# Fitting a helical minibinder to an AraC/XylS-type protein

A protein surface that mixes oily side chains with charged ones poses a chemical problem: a binder has to cover the nonpolar groups without stranding the charges away from water or a partner. The site considered here, on an HTH araC/xylS-type domain-containing protein from unclassified Acidobacteriota, was such a surface, with leucine and phenylalanine among arginine and glutamate.

Target sequence: MELLAMDQRIEKITLMIEENLHRELSLAWLAQAVNLSPSRMRHMFKTEVGITPTQYMQRLRMQRAKELLESTFLQVKEVRCRVGVNDDSHFVQEFKRAYGQTPLRYRTCYLEFMSEHEEFESDSHFRI

Starting three-helix minibinder: NITEEEFKELEEAFEELLVKVKKNWKKIPKEMKRKFFSLAMRLVDGFENGMDPEEVEELYKELEELYNEIKELEKKEKEKQ

This is the structural model for those sequences.
Amino acid sequence: MELLAMDQRIEKITLMIEENLHRELSLAWLAQAVNLSPSRMRHMFKTEVGITPTQYMQRLRMQRAKELLESTFLQVKEVRCRVGVNDDSHFVQEFKRAYGQTPLRYRTCYLEFMSEHEEFESDSHFRI
Amino acid sequence: NITEEEFKELEEAFEELLVKVKKNWKKIPKEMKRKFFSLAMRLVDGFENGMDPEEVEELYKELEELYNEIKELEKKEKEKQ
């Protein structure tokens, strides 16, 4: 058996965040799931992961949004909803901060590039 | 600059075209794909920099034209079978 480098409760919290990006998650709900106070959970998470649970969730949401923009034709507002961001302006600002382009511009450039290299014509690139 | 309502209407027209493009991706000639990406980039530019009413009207016309071209491709493929 491998020796784990991260606390099992913090690993559980990361998985819970990953599995529930599409909804609003509260610090209290996450902490309760691992029998910690919210304050202690936030501290332990930051110590083990290096950022707060909120910052981690935001990073994953932008990463998941990027993946959906690349692999689907879902509307940008649907991508936003699937990654649990409720405000259009906030989503655009955060995505642009993370990747340097608005979501729509990012998708358009990505899909055009892939189309020129014919990889885009594969059925595996489009999820319905 | 155009109003929020005009942006919304233009976005909805583009969404309808996106559904057609997605449904027919394999059948669509490369020229039509280029038209699609050109329209998408102009929409993006409009969201970022603003559009005047003439640009909005031009985009609606081009979206409708491409939508109808793809619709005709669907029709011809169905009749061939």

All structures and changes in binding were computed, and none was measured in a laboratory. Each variant was made from the best design up to that point, called the reference, and compared with it. Mutations always refer to the binder.

## 1. Phe37→Pro + Glu48→Phe

Phe37→Pro + Glu48→Phe, both in helix 2, ranked lower than the starting design. Neither design could be placed reliably on the target, so contacts offered no explanation. Proline tends to disrupt helices, but its effect was not separated from that of the second mutation.

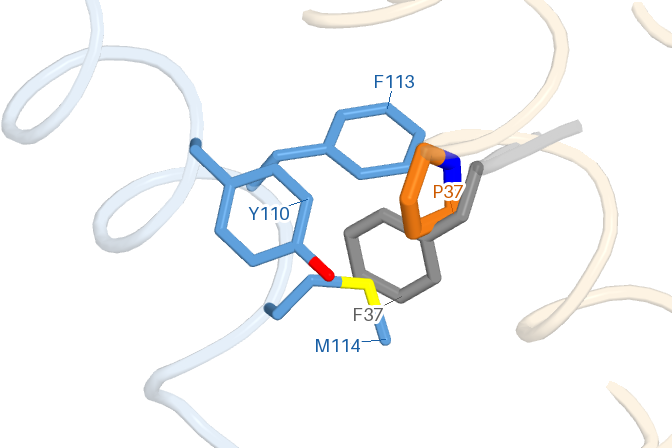
Phe37→Pro near target Tyr110, Phe113 and Met114, with the old binder laid onto the new pose (old side chain gray, new one orange, target residues blue). Each close-up shows one of several predicted models, with close polar atoms joined by dashes; a bond that most other predictions lack is treated as absent in the text.

## 2. Ala40→Gly + Phe47→Leu

The calculation disfavored Ala40→Gly + Phe47→Leu, and the binding mode remained uncertain. Both mutations removed nonpolar bulk from helix 2, and glycine may also have loosened the helix.

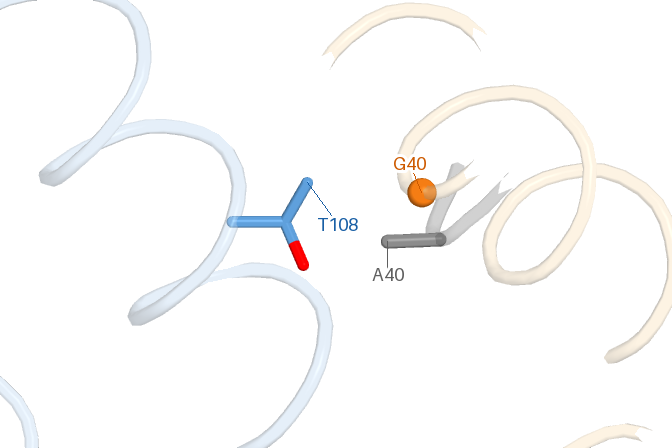
Ala40→Gly beside target Thr108.

## 3. Phe37→Glu

Phe37→Glu was predicted to diminish binding. It exchanged an aromatic ring in helix 2 for a carboxylate, which is costly to bury, although no dependable complex emerged to support that explanation.

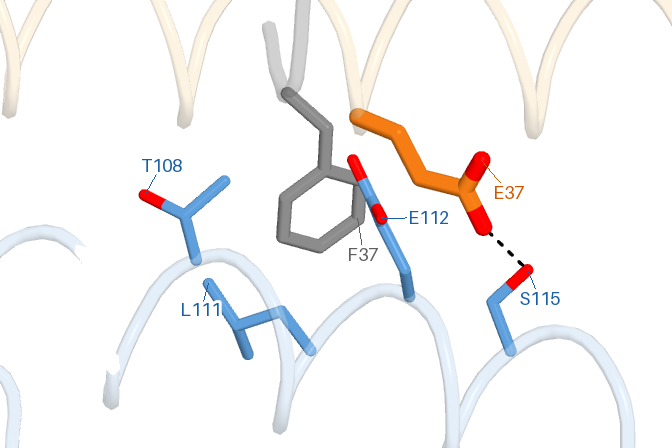
Phe37→Glu with target Thr108, Leu111, Glu112 and Ser115.

## 4. Ala40→Ile + Glu48→Met

Ala40→Ile + Glu48→Met ranked below the reference. Making helix 2 more hydrophobic at these positions did not settle the binder's placement, and the cause of the decline was unclear.

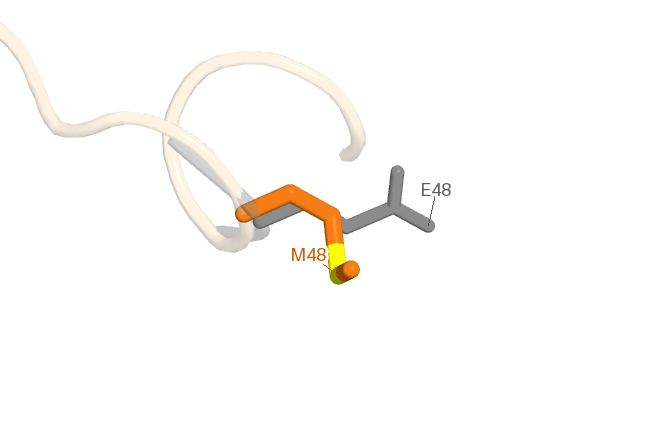
Glu48→Met, with the old binder laid onto the new pose and no target residue near enough to draw.

## 5. Val21→Ala + Phe37→Tyr

Val21→Ala + Phe37→Tyr was disfavored. The pair trimmed a side chain in helix 1 and added a hydroxyl to the ring in helix 2, but gave no trustworthy contacts to interpret.

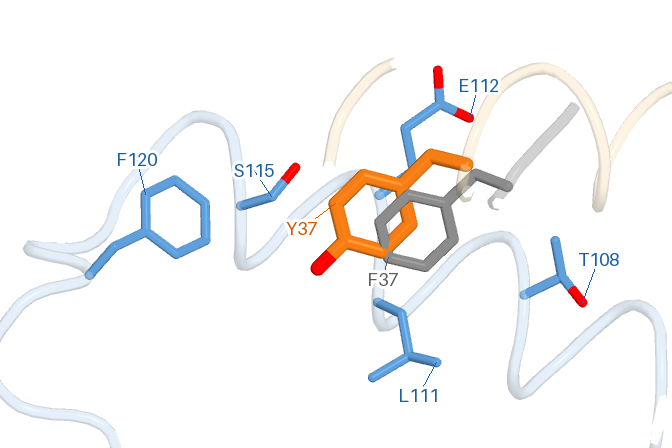
Phe37→Tyr among target Thr108, Leu111, Glu112, Ser115 and Phe120.

## 6. Lys33→Arg + Phe37→Tyr

Lys33→Arg + Phe37→Tyr, both in helix 2, was predicted to be damaging, so the starting design remained the reference. Docking was still unresolved. Tyrosine had now appeared in two disfavored variants, hinting that its hydroxyl was unwelcome, though it was never tested alone.

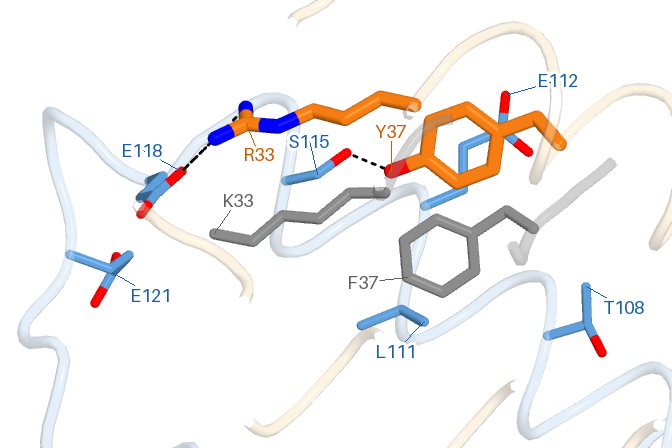
Lys33→Arg + Phe37→Tyr with target Thr108, Leu111, Glu112, Ser115, Glu118 and Glu121.

## 7. Phe7→Ala + Val19→Ile

Phe7→Ala + Val19→Ile, both in helix 1, ranked higher and became the reference. The binder now adopted a well-defined position, with its Ile19 against target Phe73 and its Ala7 making no lasting target contact. Isoleucine's extra carbon may have helped it reach the aromatic ring, but an indirect benefit from removing binder Phe7 was also possible.

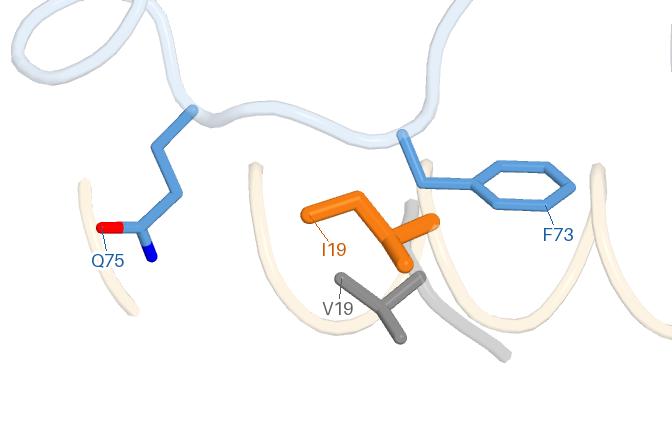
Val19→Ile near target Phe73 and Gln75, with the old binder laid onto the new pose.

## 8. Val44→Gln

Val44→Gln was strongly disfavored. In the reference, this helix 2 valine rested against target Arg105; with glutamine, the binder no longer docked convincingly. Arginine carries its charge at the end of a hydrocarbon stem, and a polar amide was probably a poor partner for that stem.

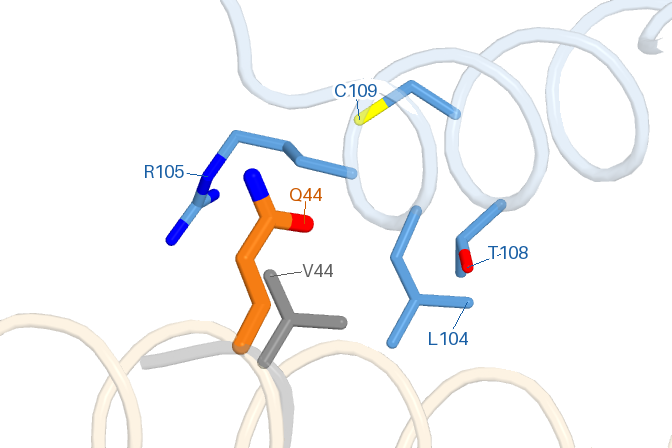
Val44→Gln near target Leu104, Arg105, Thr108 and Cys109, with the variant laid onto the earlier pose.

## 9. Lys22→Met

Lys22→Met was predicted to boost binding greatly and was carried forward. The helix 1 lysine had hydrogen-bonded to the backbone of target Thr72 and lain against target Phe73 and Leu111, but its positive charge sat close to target Arg107.

Methionine gave up the hydrogen bond, kept both nonpolar contacts and also packed against Arg107. The likely benefit was a similarly long, flexible side chain without the charge repulsion. Nearby, binder Leu18 gained contact with target Leu111, and binder Trp25 with target Met114.

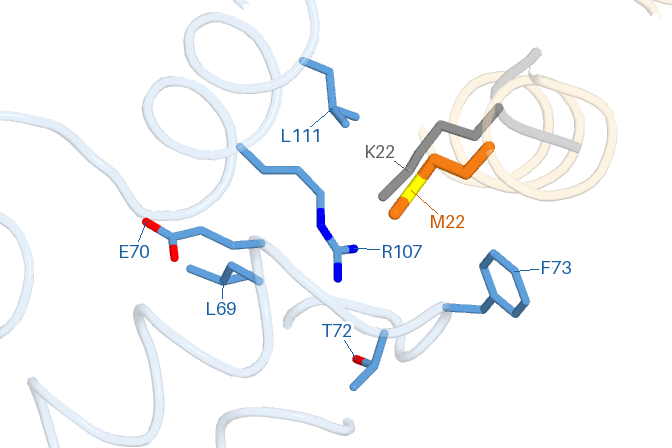
Lys22→Met with target residues including Thr72, Phe73, Arg107 and Leu111.

## 10. Leu18→Asp + Arg34→Asn

Leu18→Asp + Arg34→Asn ranked far lower, and the binding mode became uncertain. Binder Leu18 in helix 1 had nestled against target Arg107 and Leu111, whereas binder Arg34 in helix 2 had no persistent target partner. Replacing leucine's packing with a short, charged group was a plausible cause, although the pair left this unproven.

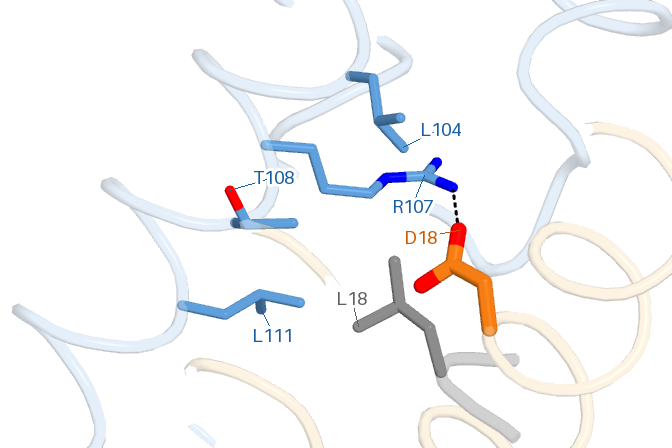
Leu18→Asp near target Leu104, Arg107, Thr108 and Leu111.

## 11. Ala40→Phe + Asp45→Glu

Ala40→Phe + Asp45→Glu was predicted to be tolerated, with no clear gain, and was not kept. In helix 2, alanine had only grazed target Thr108, while phenylalanine reached target Arg105, Thr108 and Cys109. Glutamate, however, did not preserve the aspartate's salt bridge to Arg105.

Binder Phe14 and Phe36 also gained contact with target Thr108, while binder Glu11, Leu18 and Trp25 lost target Leu104, Leu111 and Met114, respectively. Gains and losses may have cancelled.

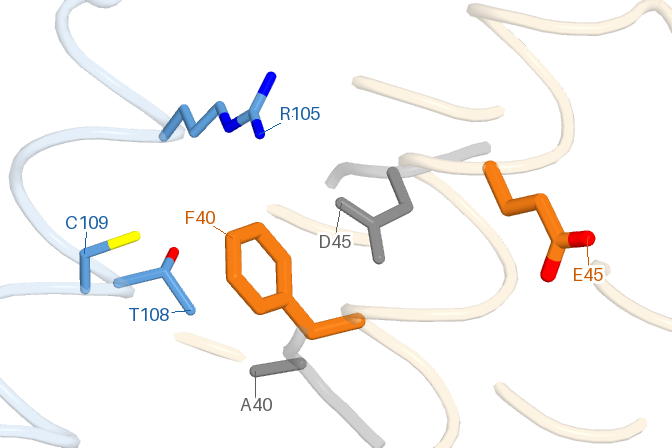
Ala40→Phe + Asp45→Glu beside target Arg105, Thr108 and Cys109.

## 12. Ala40→Leu

The calculation heavily disfavored Ala40→Leu. Alanine's glancing contact with target Thr108 gave way to an unreliable complex. Size alone could not explain this, since the larger phenylalanine had been accommodated alongside Asp45→Glu. Side-chain shape or that accompanying mutation may have mattered.

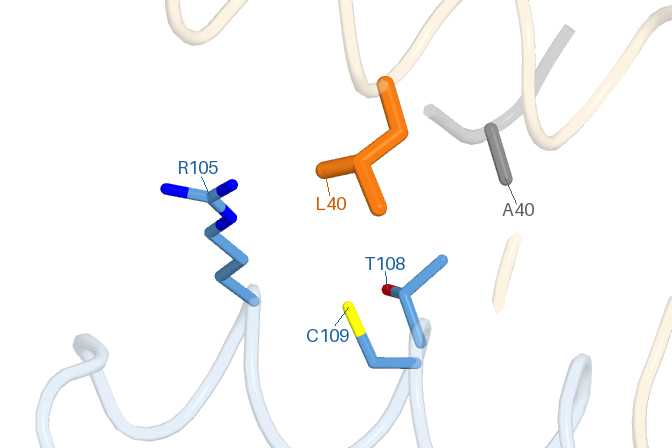
Ala40→Leu beside target Arg105, Thr108 and Cys109.

## 13. Glu15→Asp + Trp25→Leu

Glu15→Asp + Trp25→Leu, both in helix 1, ranked about level with the reference, which was retained. Aspartate preserved glutamate's contacts with target Gln75 and Val76, including the hydrogen bond to the Val76 backbone, and added packing with target Leu104 and a salt bridge to target Arg107. Leucine kept tryptophan's contacts with target Met114 and Ser115 but lost Leu111.

Elsewhere, salt bridges joined binder Lys8 to target Asp88 and binder Glu12 to target Lys77, and binder Leu18 met target Thr108. The added charge pairs brought no net advantage, perhaps because water competes well for exposed charges.

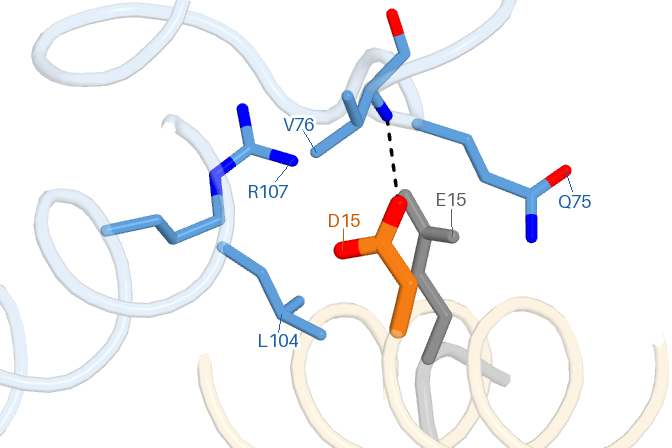
Glu15→Asp with target Gln75, Val76, Leu104 and Arg107.

## 14. Met41→Ile + Val44→Tyr

Met41→Ile + Val44→Tyr left predicted binding essentially unchanged and was not adopted. In helix 2, isoleucine lost methionine's contact with target Cys109. Tyrosine stayed against target Arg105 and hydrogen-bonded to its backbone, but lacked valine's contact with target Thr108.

The salt bridge from binder Asp45 to target Arg105 also disappeared, as did the contacts of binder Leu18 with target Leu111 and binder Trp25 with target Met114. The new hydrogen bond may have offset these losses.

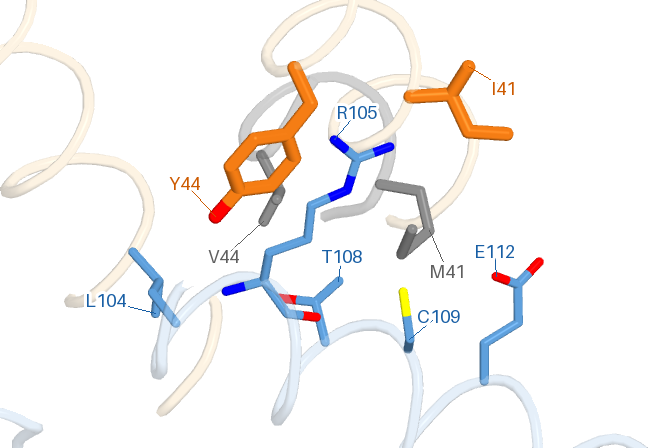
Met41→Ile + Val44→Tyr with target Leu104, Arg105, Thr108, Cys109 and Glu112.

## 15. Val44→Leu + Tyr60→Gln

Val44→Leu + Tyr60→Gln was predicted to be advantageous and became the reference. Leucine kept valine's contacts with target Arg105 and Thr108 and extended to target Leu104. Binder position 60, in helix 3, had no consistent target contact before or after.

Binder Lys26 gained packing and a salt bridge with target Glu121, while binder Leu18, Trp25 and Phe47 lost target Leu111, Met114 and Leu104, respectively. Leucine's longer nonpolar reach was a reasonable explanation, but neither mutation was tested alone.

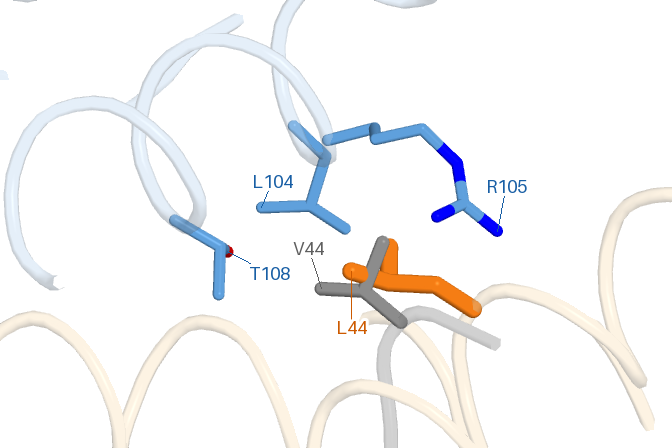
Val44→Leu with target Leu104, Arg105 and Thr108.

## 16. Met41→Glu + Lys80→Ser

Met41→Glu + Lys80→Ser was roughly neutral in the calculation, and the reference stood. Binder position 41 traded packing against target Cys109 for a salt bridge to target Arg105, apparently an even exchange. Neither residue at binder position 80, in helix 3, engaged the target steadily.

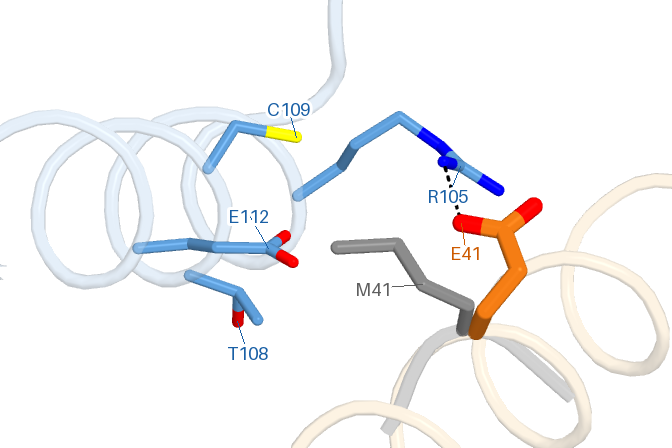
Met41→Glu near target Arg105, Thr108, Cys109 and Glu112.

## The final design

The best design was variant 15, which carried Phe7→Ala + Val19→Ile + Lys22→Met + Val44→Leu + Tyr60→Gln. It ranked far above the start, and its interface was predicted with confidence.

Final sequence: NITEEEAKELEEAFEELLIKVMKNWKKIPKEMKRKFFSLAMRLLDGFENGMDPEEVEELQKELEELYNEIKELEKKEKEKQ

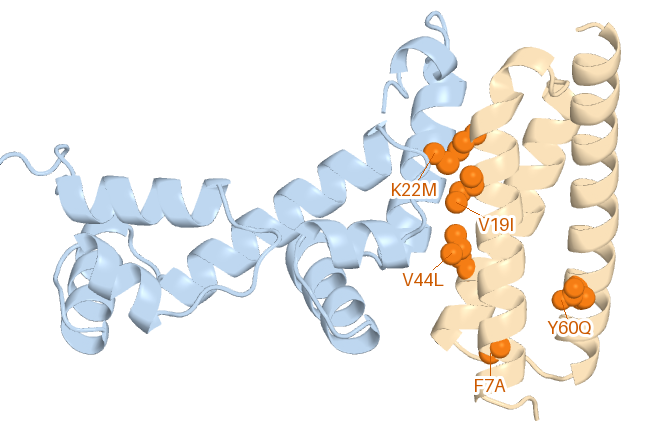
The whole final complex, with the target pale blue, the binder pale orange and side chains that differ from the start as orange spheres.

## What the predictions favored

The predictions favored a nonpolar face on binder helices 1 and 2, bordered by complementary polar groups. On helix 1, the clearest preference was for an uncharged, flexible side chain at position 22, where methionine lay against target Phe73, Arg107, Leu111 and Phe126. Around it, binder Leu18 met target Arg107, binder Ile19 now met target Gln75, and binder Phe14 and Trp25 covered target Leu104 and Leu111, respectively. On helix 2, the aromatic Phe37 contacted target Thr108, Leu111 and Glu112, while the aliphatic Leu44 spanned target Leu104, Arg105 and Thr108.

At the border, the favored design set acidic Asp45 and Glu48 against target Arg105, and basic Lys26 against target Glu121 and Asp123. Either acid at binder position 15 could hydrogen-bond to the backbone of target Val76, and binder position 41 accepted varied chemistry.

The calculations argued against a positive charge at binder position 22, glutamate at 37, leucine at 40 and glutamine at 44. Paired mutations also cast doubt on aspartate at 18, proline or tyrosine at 37, and glycine or isoleucine at 40. Extra salt bridges did not reliably raise a design's rank; the favored pattern was well-fitted nonpolar packing that kept like charges apart.